# Side-chain changes in a minibinder against antitoxin HicB

A cysteine on a helix of the antitoxin HicB marked the site studied here, alongside hydrophobic strand residues and a scattering of acidic side chains. All structures and binding effects described below were computed, not measured.

Target sequence: MLAYRYILTPDDNGTFLVTFPDIPEAVAVGEDEASAGIEAADGLICALEGYFADRREVPLPSGNDGRQVVVLPALETAKVLLLNEMLAQNVKKAEMARRLDVHMPQIDRLLDLRHNTKIDFLEKAAGKLGKRLNISFS

Starting minibinder, 85 residues: MKDSEKPLYFKRRKAVGEKLLAWVQENPNATPAEGRAKLEELAAEAGISGLISPAERLVLMLRAKNSFLSKRYQDRLAREAAENQ

The two are predicted to dock like this:
């Protein structure tokens, strides 16, 4: 699972600014440290949607110490990795649709962080890029 | 700011952020300077100009931009789905 660390910076008015070293567009503000963490997760997802919209490579996490992190759920993690792999191989949506033998809206849903894509479709999509979806419990 | 004043401040700041987002959605060609001016107008209307920090202003601008891009993307996906029926 992709885990992005964030930095909390106390502000003069008693709020907390959230920034992500690895995702410059991801920001949030919270009224305390706990609410800042909730806002950080929302801010990260919102910023990542911009990467999908622009078909830009999503920066991968540079590391964390297990504190002040947003852990992307498995589905969102897989979609980020699929986007990056499609970009690395220069595979556009129409080509992916052809490889998977589906219509374009299915690829749009695959690359939509808000859509609940089934795991077997994620596995099939990774396979068409020459990749395996590996799952482990830690 | 006193702890007793924070709930009202946060409510007003949230409303300012929501209004800025709505305005950016309706004004997709606005420059960054126009967006900043709208934010100051909204902050003044909400009575929080003197409370909202420079960092919070930046966050509100970025969150509005990110939400606009997200909505534009979702609208594009919906349009493309309709065209492929």
């Amino acid at each position: 699972m992709l885990a992005y660390r964030y930095i909390l910076t106390p502000d003069d008015n008693g709020t907390f600014l959230v920034t992500f070293p690895d995702i410059p567009e991801a920001v949030a503000v919270g009224e305390d440290e706990a609410s800042a963490g909730i806002e950080a997760a929302d801010g990260l997802i919102c910023a990542l949607e911009g990467y999908f919209a622009d078909r830009r490579e999503v920066p991968l996490p540079s590391g964390n110490d297990g504190r002040q992190v947003v852990v992307l759920p498995a589905l969102e993690t897989a979609k980020v990795l699929l986007l990056n792999e499609m970009l690395a191989q220069n595979v556009k949506k129409a080509e992916m649709a052809r490889r998977l033998d589906v219509h374009m809206p299915q690829i749009d849903r695959l690359l939509d962080l808000r859509h609940n894509t089934k795991i077997d479709f994620l596995e099939k999509a990774a396979g068409k890029l020459g990749k395996r979806l590996n799952i482990s419990f830690s | 700011m006193k702890d007793s004043e924070k709930p009202l401040y946060f409510k007003r700041r949230k409303a300012v952020g929501e209004k800025l987002l709505a305005w950016v959605q309706e004004n997709p060609n606005a420059t960054p300077a126009e967006g900043r001016a709208k934010l100051e107008e909204l902050a003044a209307e909400a009575g929080i100009s003197g409370l909202i920090s420079p960092a919070e202003r930046l966050v509100l601008m970025l969150r509005a931009k990110n939400s606009f891009l997200s909505k534009r993307y979702q609208d594009r996906l919906a349009r493309e789905a309709a065209e492929n029926q």

In the starting model, binder helix 3 ran across target Val27, Ala28 and Val29, then past Cys46 toward Asp108. Binder helix 1 and the loop before helix 3 met the target's turn around Asn13. A script chose the mutations, and each trial was compared with its parent, the best design at that point.

## Helix 3 and its neighbours

Trial 1 carried S67M and was predicted to far outperform the starting design in binding HicB. On helix 3, both Ser67 and Met67 only grazed target Cys46. A larger, nonpolar side chain may have suited the cysteine's surroundings, but the contacts did not explain so large a gain. This variant became the parent.

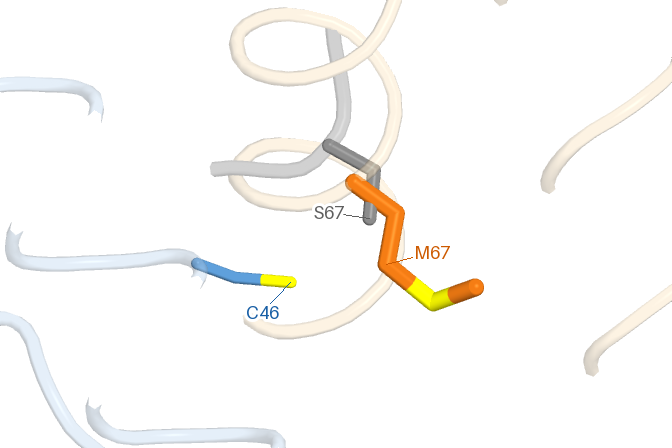
S67M beside target Cys46, with the old side chain in gray, the new one in orange and the target in blue. Dashes in these pictures mark polar contacts in a single prediction; some don't hold up in repeat predictions, and the text doesn't count them.

In trial 2, the S53T, L62Q and M67L variant was modelled to bind about as strongly as the parent. Loop residue Thr53 kept the serine's hydrogen bond to target Asp11 and added packing against Asp11 and Asn13. On helix 3, Gln62 reached target Glu25 as well as Val27, and Leu67 rested against target Cys46. Lost packing of binder Glu56 with target Thr15, and of binder Arg63 with target Val27, may have offset these additions. The parent was retained.

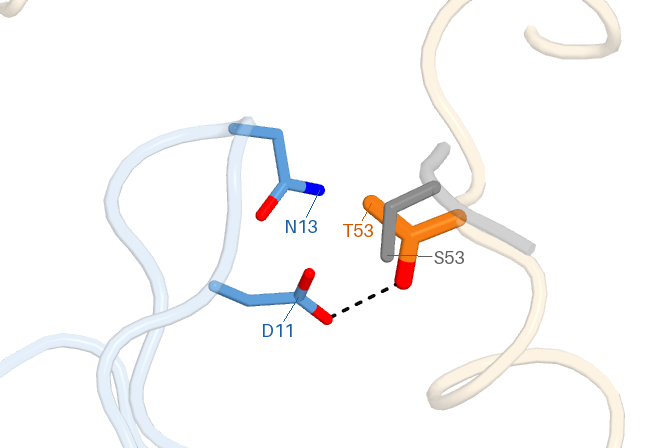
S53T with target Asp11 and Asn13.

Together, F10E, V59R and Q74H (trial 3) were predicted to reduce affinity sharply. In the parent, Phe10 on helix 1 lay against target Thr15 and Glu31. On helix 3, Val59 covered target Val27 to Val29, and Gln74 hydrogen-bonded to target Glu49 and Asp112. The variant could not be placed reliably, and this trial did not separate the mutations.

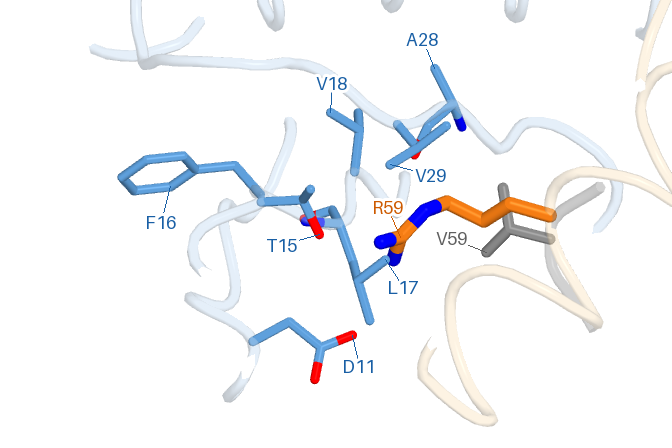
V59R laid onto the parent's pose, with target Asp11, Thr15 to Val18, Ala28 and Val29.

Trial 4, carrying A55K and E56Q, underperformed the parent in predicted binding. Early in helix 3, Lys55 leaned on target Leu17, which the alanine had only brushed. Gln56 removed a negative charge near target Asp11 and hydrogen-bonded to Asp11, Asn13 and Thr15, whereas the glutamate had bonded only to Asn13. These apparently favorable contacts did not account for the loss.

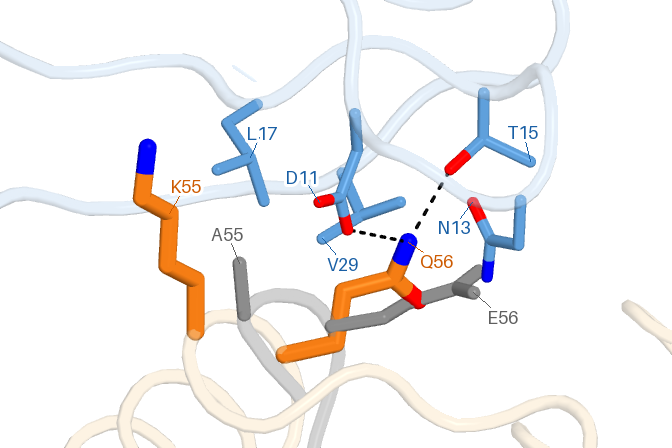
E56Q and A55K with target Asp11, Asn13, Thr15, Leu17 and Val29.

## The flanks of the interface and helix 2

The F10K and Q74R variant of trial 5 was computed to bind far less strongly than the parent. Both mutations put positive charges near acidic target residues, Glu31 for the lysine and Glu49 and Asp112 for the arginine, yet no dependable complex emerged. Losing the binder's Phe10 packing or Gln74 hydrogen bonds may have outweighed any attraction.

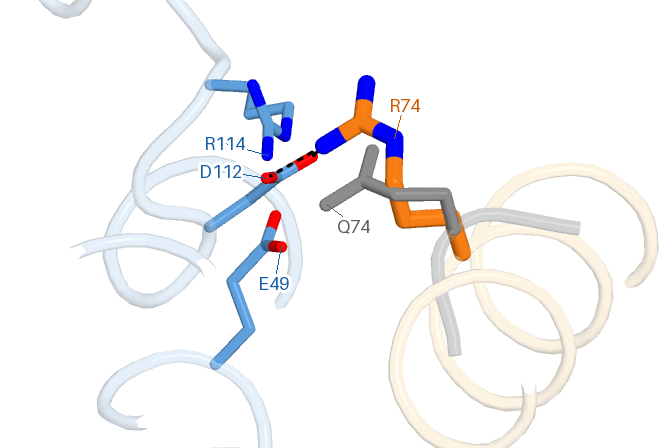
Q74R with target Glu49, Asp112 and Arg114.

G35R (trial 6) was predicted to reduce affinity greatly. Gly35, on binder helix 2, had no persistent target contact, and the variant's placement was uncertain, so contacts offered no explanation. A bulky arginine in place of glycine might have disturbed the binder's own fold.

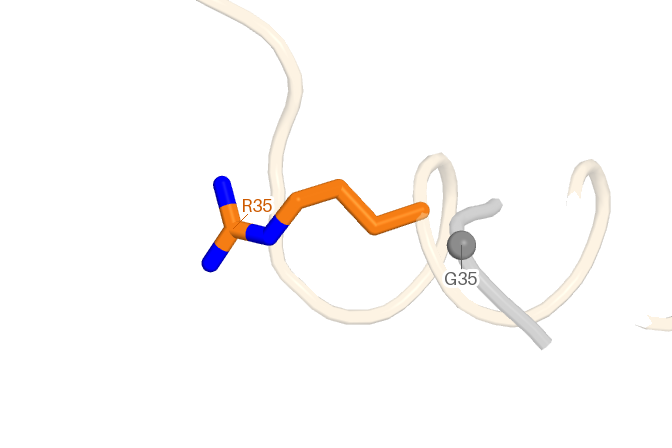
G35R, with no target residue close enough to be drawn.

## The target's strands

Trial 7 carried E56Q alone and fell short of the parent in modelled binding. Binder Gln56 again hydrogen-bonded to target Asp11, Asn13 and Thr15, and it lay against Leu17 and Val29. The loss in trial 4 therefore did not require A55K. Relieving a like-charge pair was not enough in this parent, for reasons the contacts did not reveal.

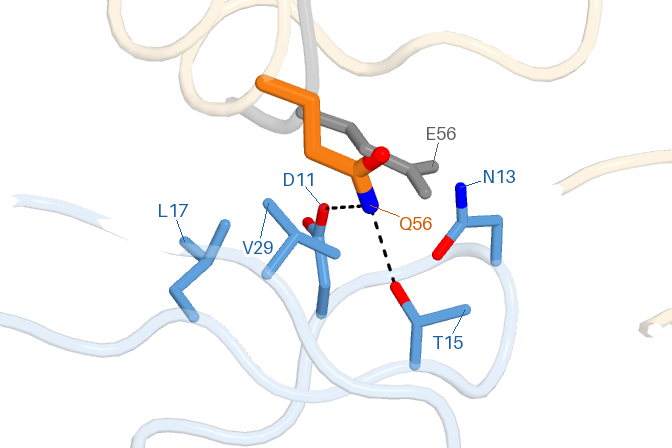
E56Q with target Asp11, Asn13, Thr15, Leu17 and Val29.

In trial 8, the F10M variant was expected to bind less strongly than the parent. Binder Met10 kept contact with target Glu31 and gained Gly30, but lost Thr15. The flexible chain may have filled this space less well than the aromatic ring.

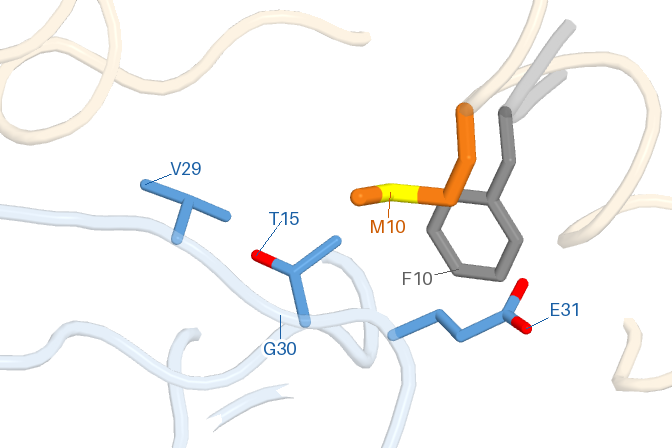
F10M with target Thr15, Val29, Gly30 and Glu31.

V59R alone (trial 9) was predicted to lower affinity steeply. Binder Val59 had sat on the nonpolar stretch of target Val27, Ala28 and Val29, and the variant had no well-defined bound position. A long, charged side chain probably could not be accommodated there, which would also suffice to explain trial 3.

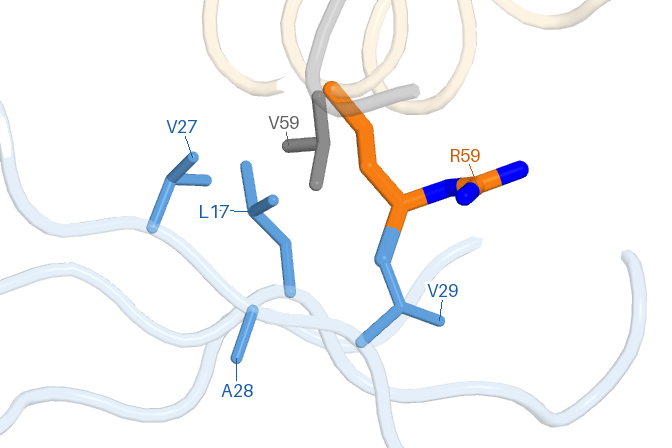
V59R with target Leu17, Val27, Ala28 and Val29.

Trial 10, with F10N and L62E, was predicted to underperform the parent by a wide margin. Polar groups replaced binder Phe10, beside target Thr15, and binder Leu62, against target Val27, and no reliable complex was obtained. Lost hydrophobic packing or repulsion between binder Glu62 and target Glu25 could have contributed.

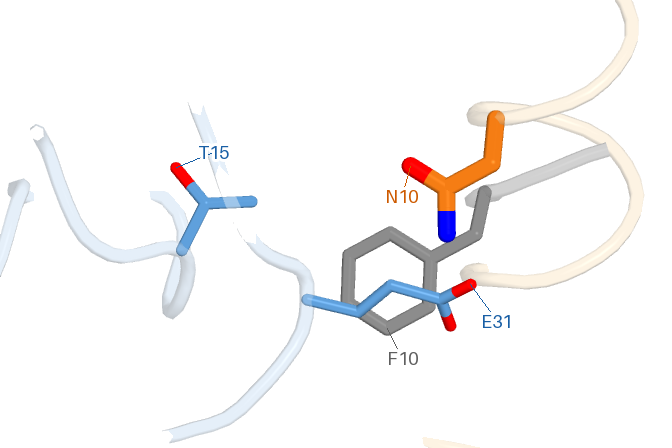
F10N with target Thr15 and Glu31.

## The two ends of the interface

The Y73A and A81S variant (trial 11) was computed to bind much less strongly than the parent. Late in helix 3, Tyr73 had lain against target Phe52 and Ala53 and hydrogen-bonded to the backbone of target Leu111, while binder Ala81 only skimmed target Pro105. The variant's position was unresolved. Loss of the tyrosine seemed the likelier cause, although it was not isolated.

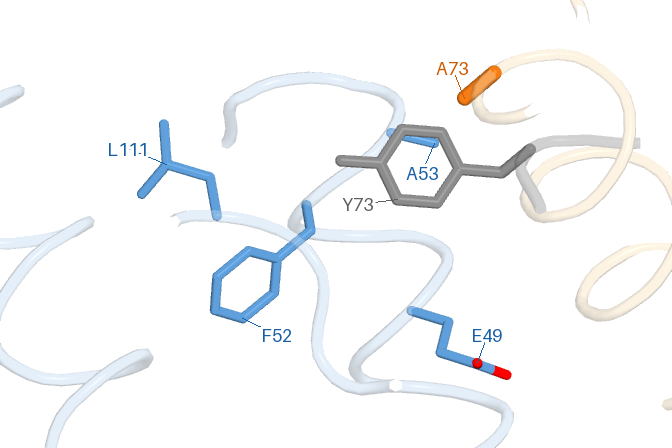
Y73A with target Glu49, Phe52, Ala53 and Leu111.

K6E with L51F (trial 12) was predicted to cut affinity severely. On helix 1, Glu6 grazed target Gly14 as the lysine had, and loop residue Phe51 kept the backbone hydrogen bond to target Asn13. These unchanged contacts left the result unexplained, though extra negative charge near an acidic surface or crowding in the loop was plausible.

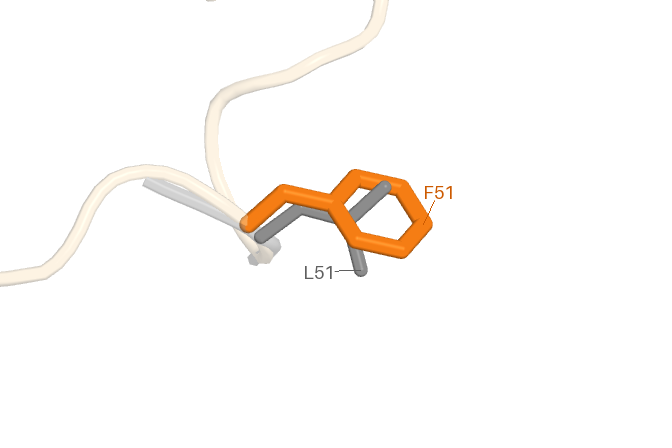
L51F, with no target residue near enough to be drawn.

Trial 13 carried Y73W and fell far behind the parent in predicted binding. Tryptophan is aromatic but larger than tyrosine, and it lacks the hydroxyl that presumably bonded to target Leu111. No trustworthy arrangement was found. Together with trial 11, this suggested a need for tyrosine's particular shape or hydroxyl.

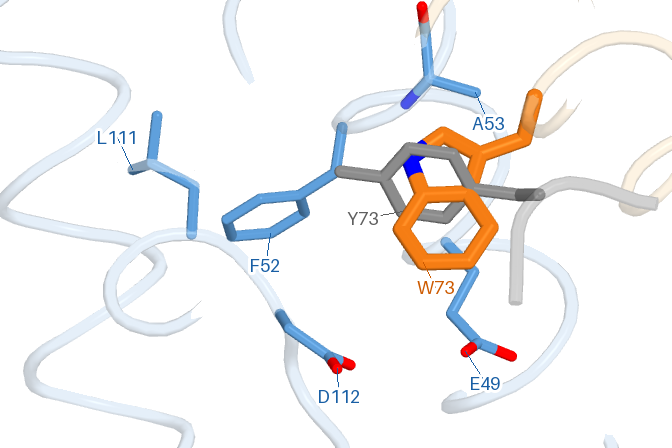
Y73W laid onto the parent's pose, with target Glu49, Phe52, Ala53, Leu111 and Asp112.

## From the target's Asn13 turn to its Cys46 helix

In trial 14, the E56Q, L62Q and M67L variant was modelled to bind more strongly than the parent. Binder Gln56 made the same hydrogen bonds as in trial 7, Gln62 added contact with target Glu25 while keeping Val27, and binder Leu67 lightly touched target Cys46. E56Q had been unfavorable alone, and the other two had brought no gain alongside S53T, so the benefit appeared to depend on the combination. All three were carried forward.

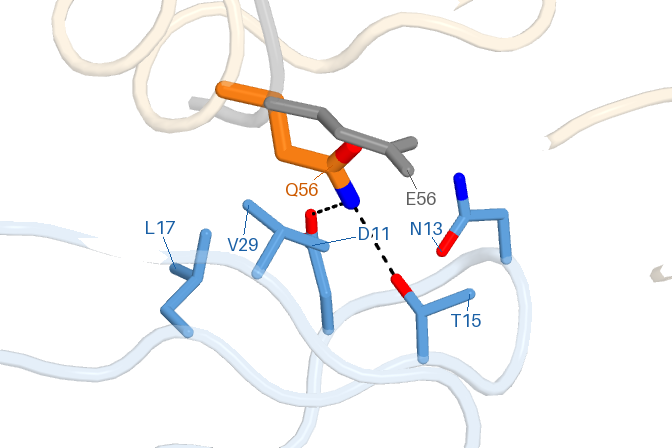
E56Q among target Asp11, Asn13, Thr15, Leu17 and Val29.

S53T (trial 15) was predicted to enhance affinity over this new parent. Binder Thr53 preserved the hydrogen bond to target Asp11 and added packing against Asp11 and Asn13, probably through its extra methyl group. The variant became the parent. It differed from that of trial 2 only by E56Q, which implied that the glutamine helped in this setting.

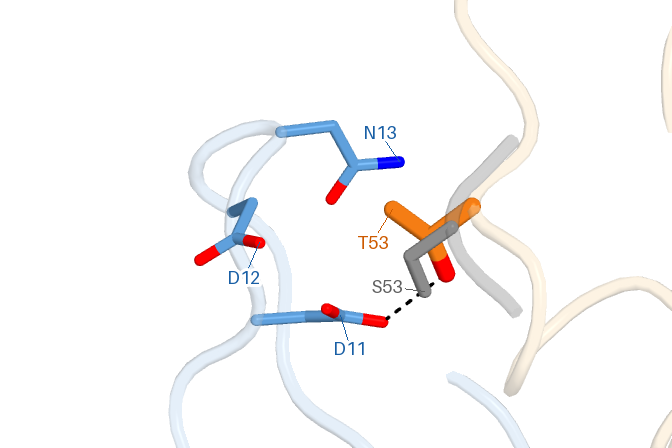
S53T with target Asp11, Asp12 and Asn13.

Trial 16, carrying F10M and S70A, outperformed the parent in predicted binding. Binder Met10 kept contact with target Val29 to Glu31 but left Thr15, which binder Lys6 now touched, while binder Pro7 met target Glu31. On helix 3, Ala70 gave up the serine's hydrogen bond to target Glu49 and only brushed Glu49 and Ala53. Since F10M alone had been unfavorable in an earlier parent, the gain may have reflected alanine's helix preference or the methionine's changed surroundings. Both mutations were kept.

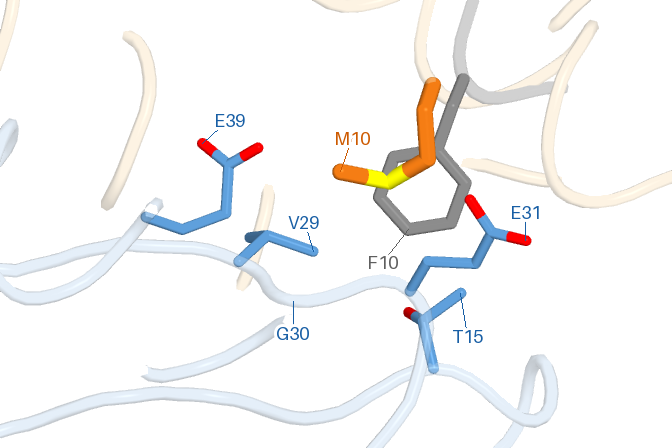
F10M with target Thr15, Val29, Gly30, Glu31 and Glu39.

## The whole interface

The trial 16 design was the best overall, differing from the start by F10M, S53T, E56Q, L62Q, S67L and S70A. It was predicted to bind far better than the starting design, and its interface was modelled with confidence.

Final sequence: MKDSEKPLYMKRRKAVGEKLLAWVQENPNATPAEGRAKLEELAAEAGISGLITPAQRLVLMQRAKNLFLAKRYQDRLAREAAENQ

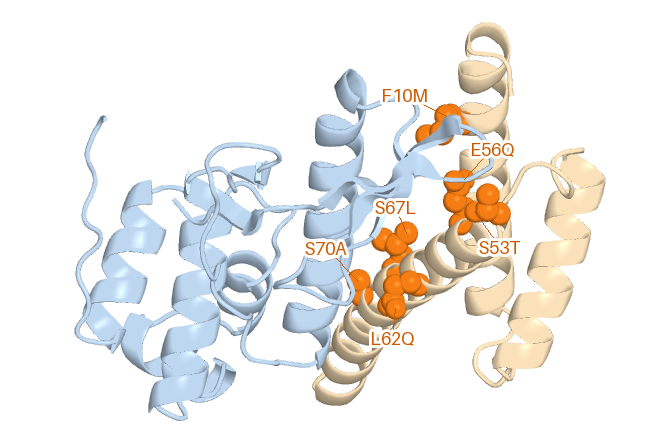
The final complex, with the target in pale blue, the binder in pale orange and side chains that differ from the start as orange spheres.

The predictions favored an interface carried by binder helix 3: a compact, nonpolar Val59 on the target's Val27 to Val29 strand, methionine or leucine at 67 beside target Cys46, and Tyr73 against target Ala53. Binder Arg63 kept a salt bridge to target Asp42, and Asn66 a hydrogen bond to the backbone of target Glu25, though neither was varied. At the target's Asn13 turn, the models preferred the neutral hydrogen-bonding side chains of binder Thr53 and Gln56, in company with Gln62 and Leu67. Binder position 10 suited a large hydrophobic residue, with methionine favored only in the design that also had Ala70.

The predictions argued against arginine at binder positions 35 and 59 and against replacing Tyr73. Charged or polar residues at 10, replacements of Gln74, L62E and the K6E and L51F pair also warranted caution, although each was tried only in combination.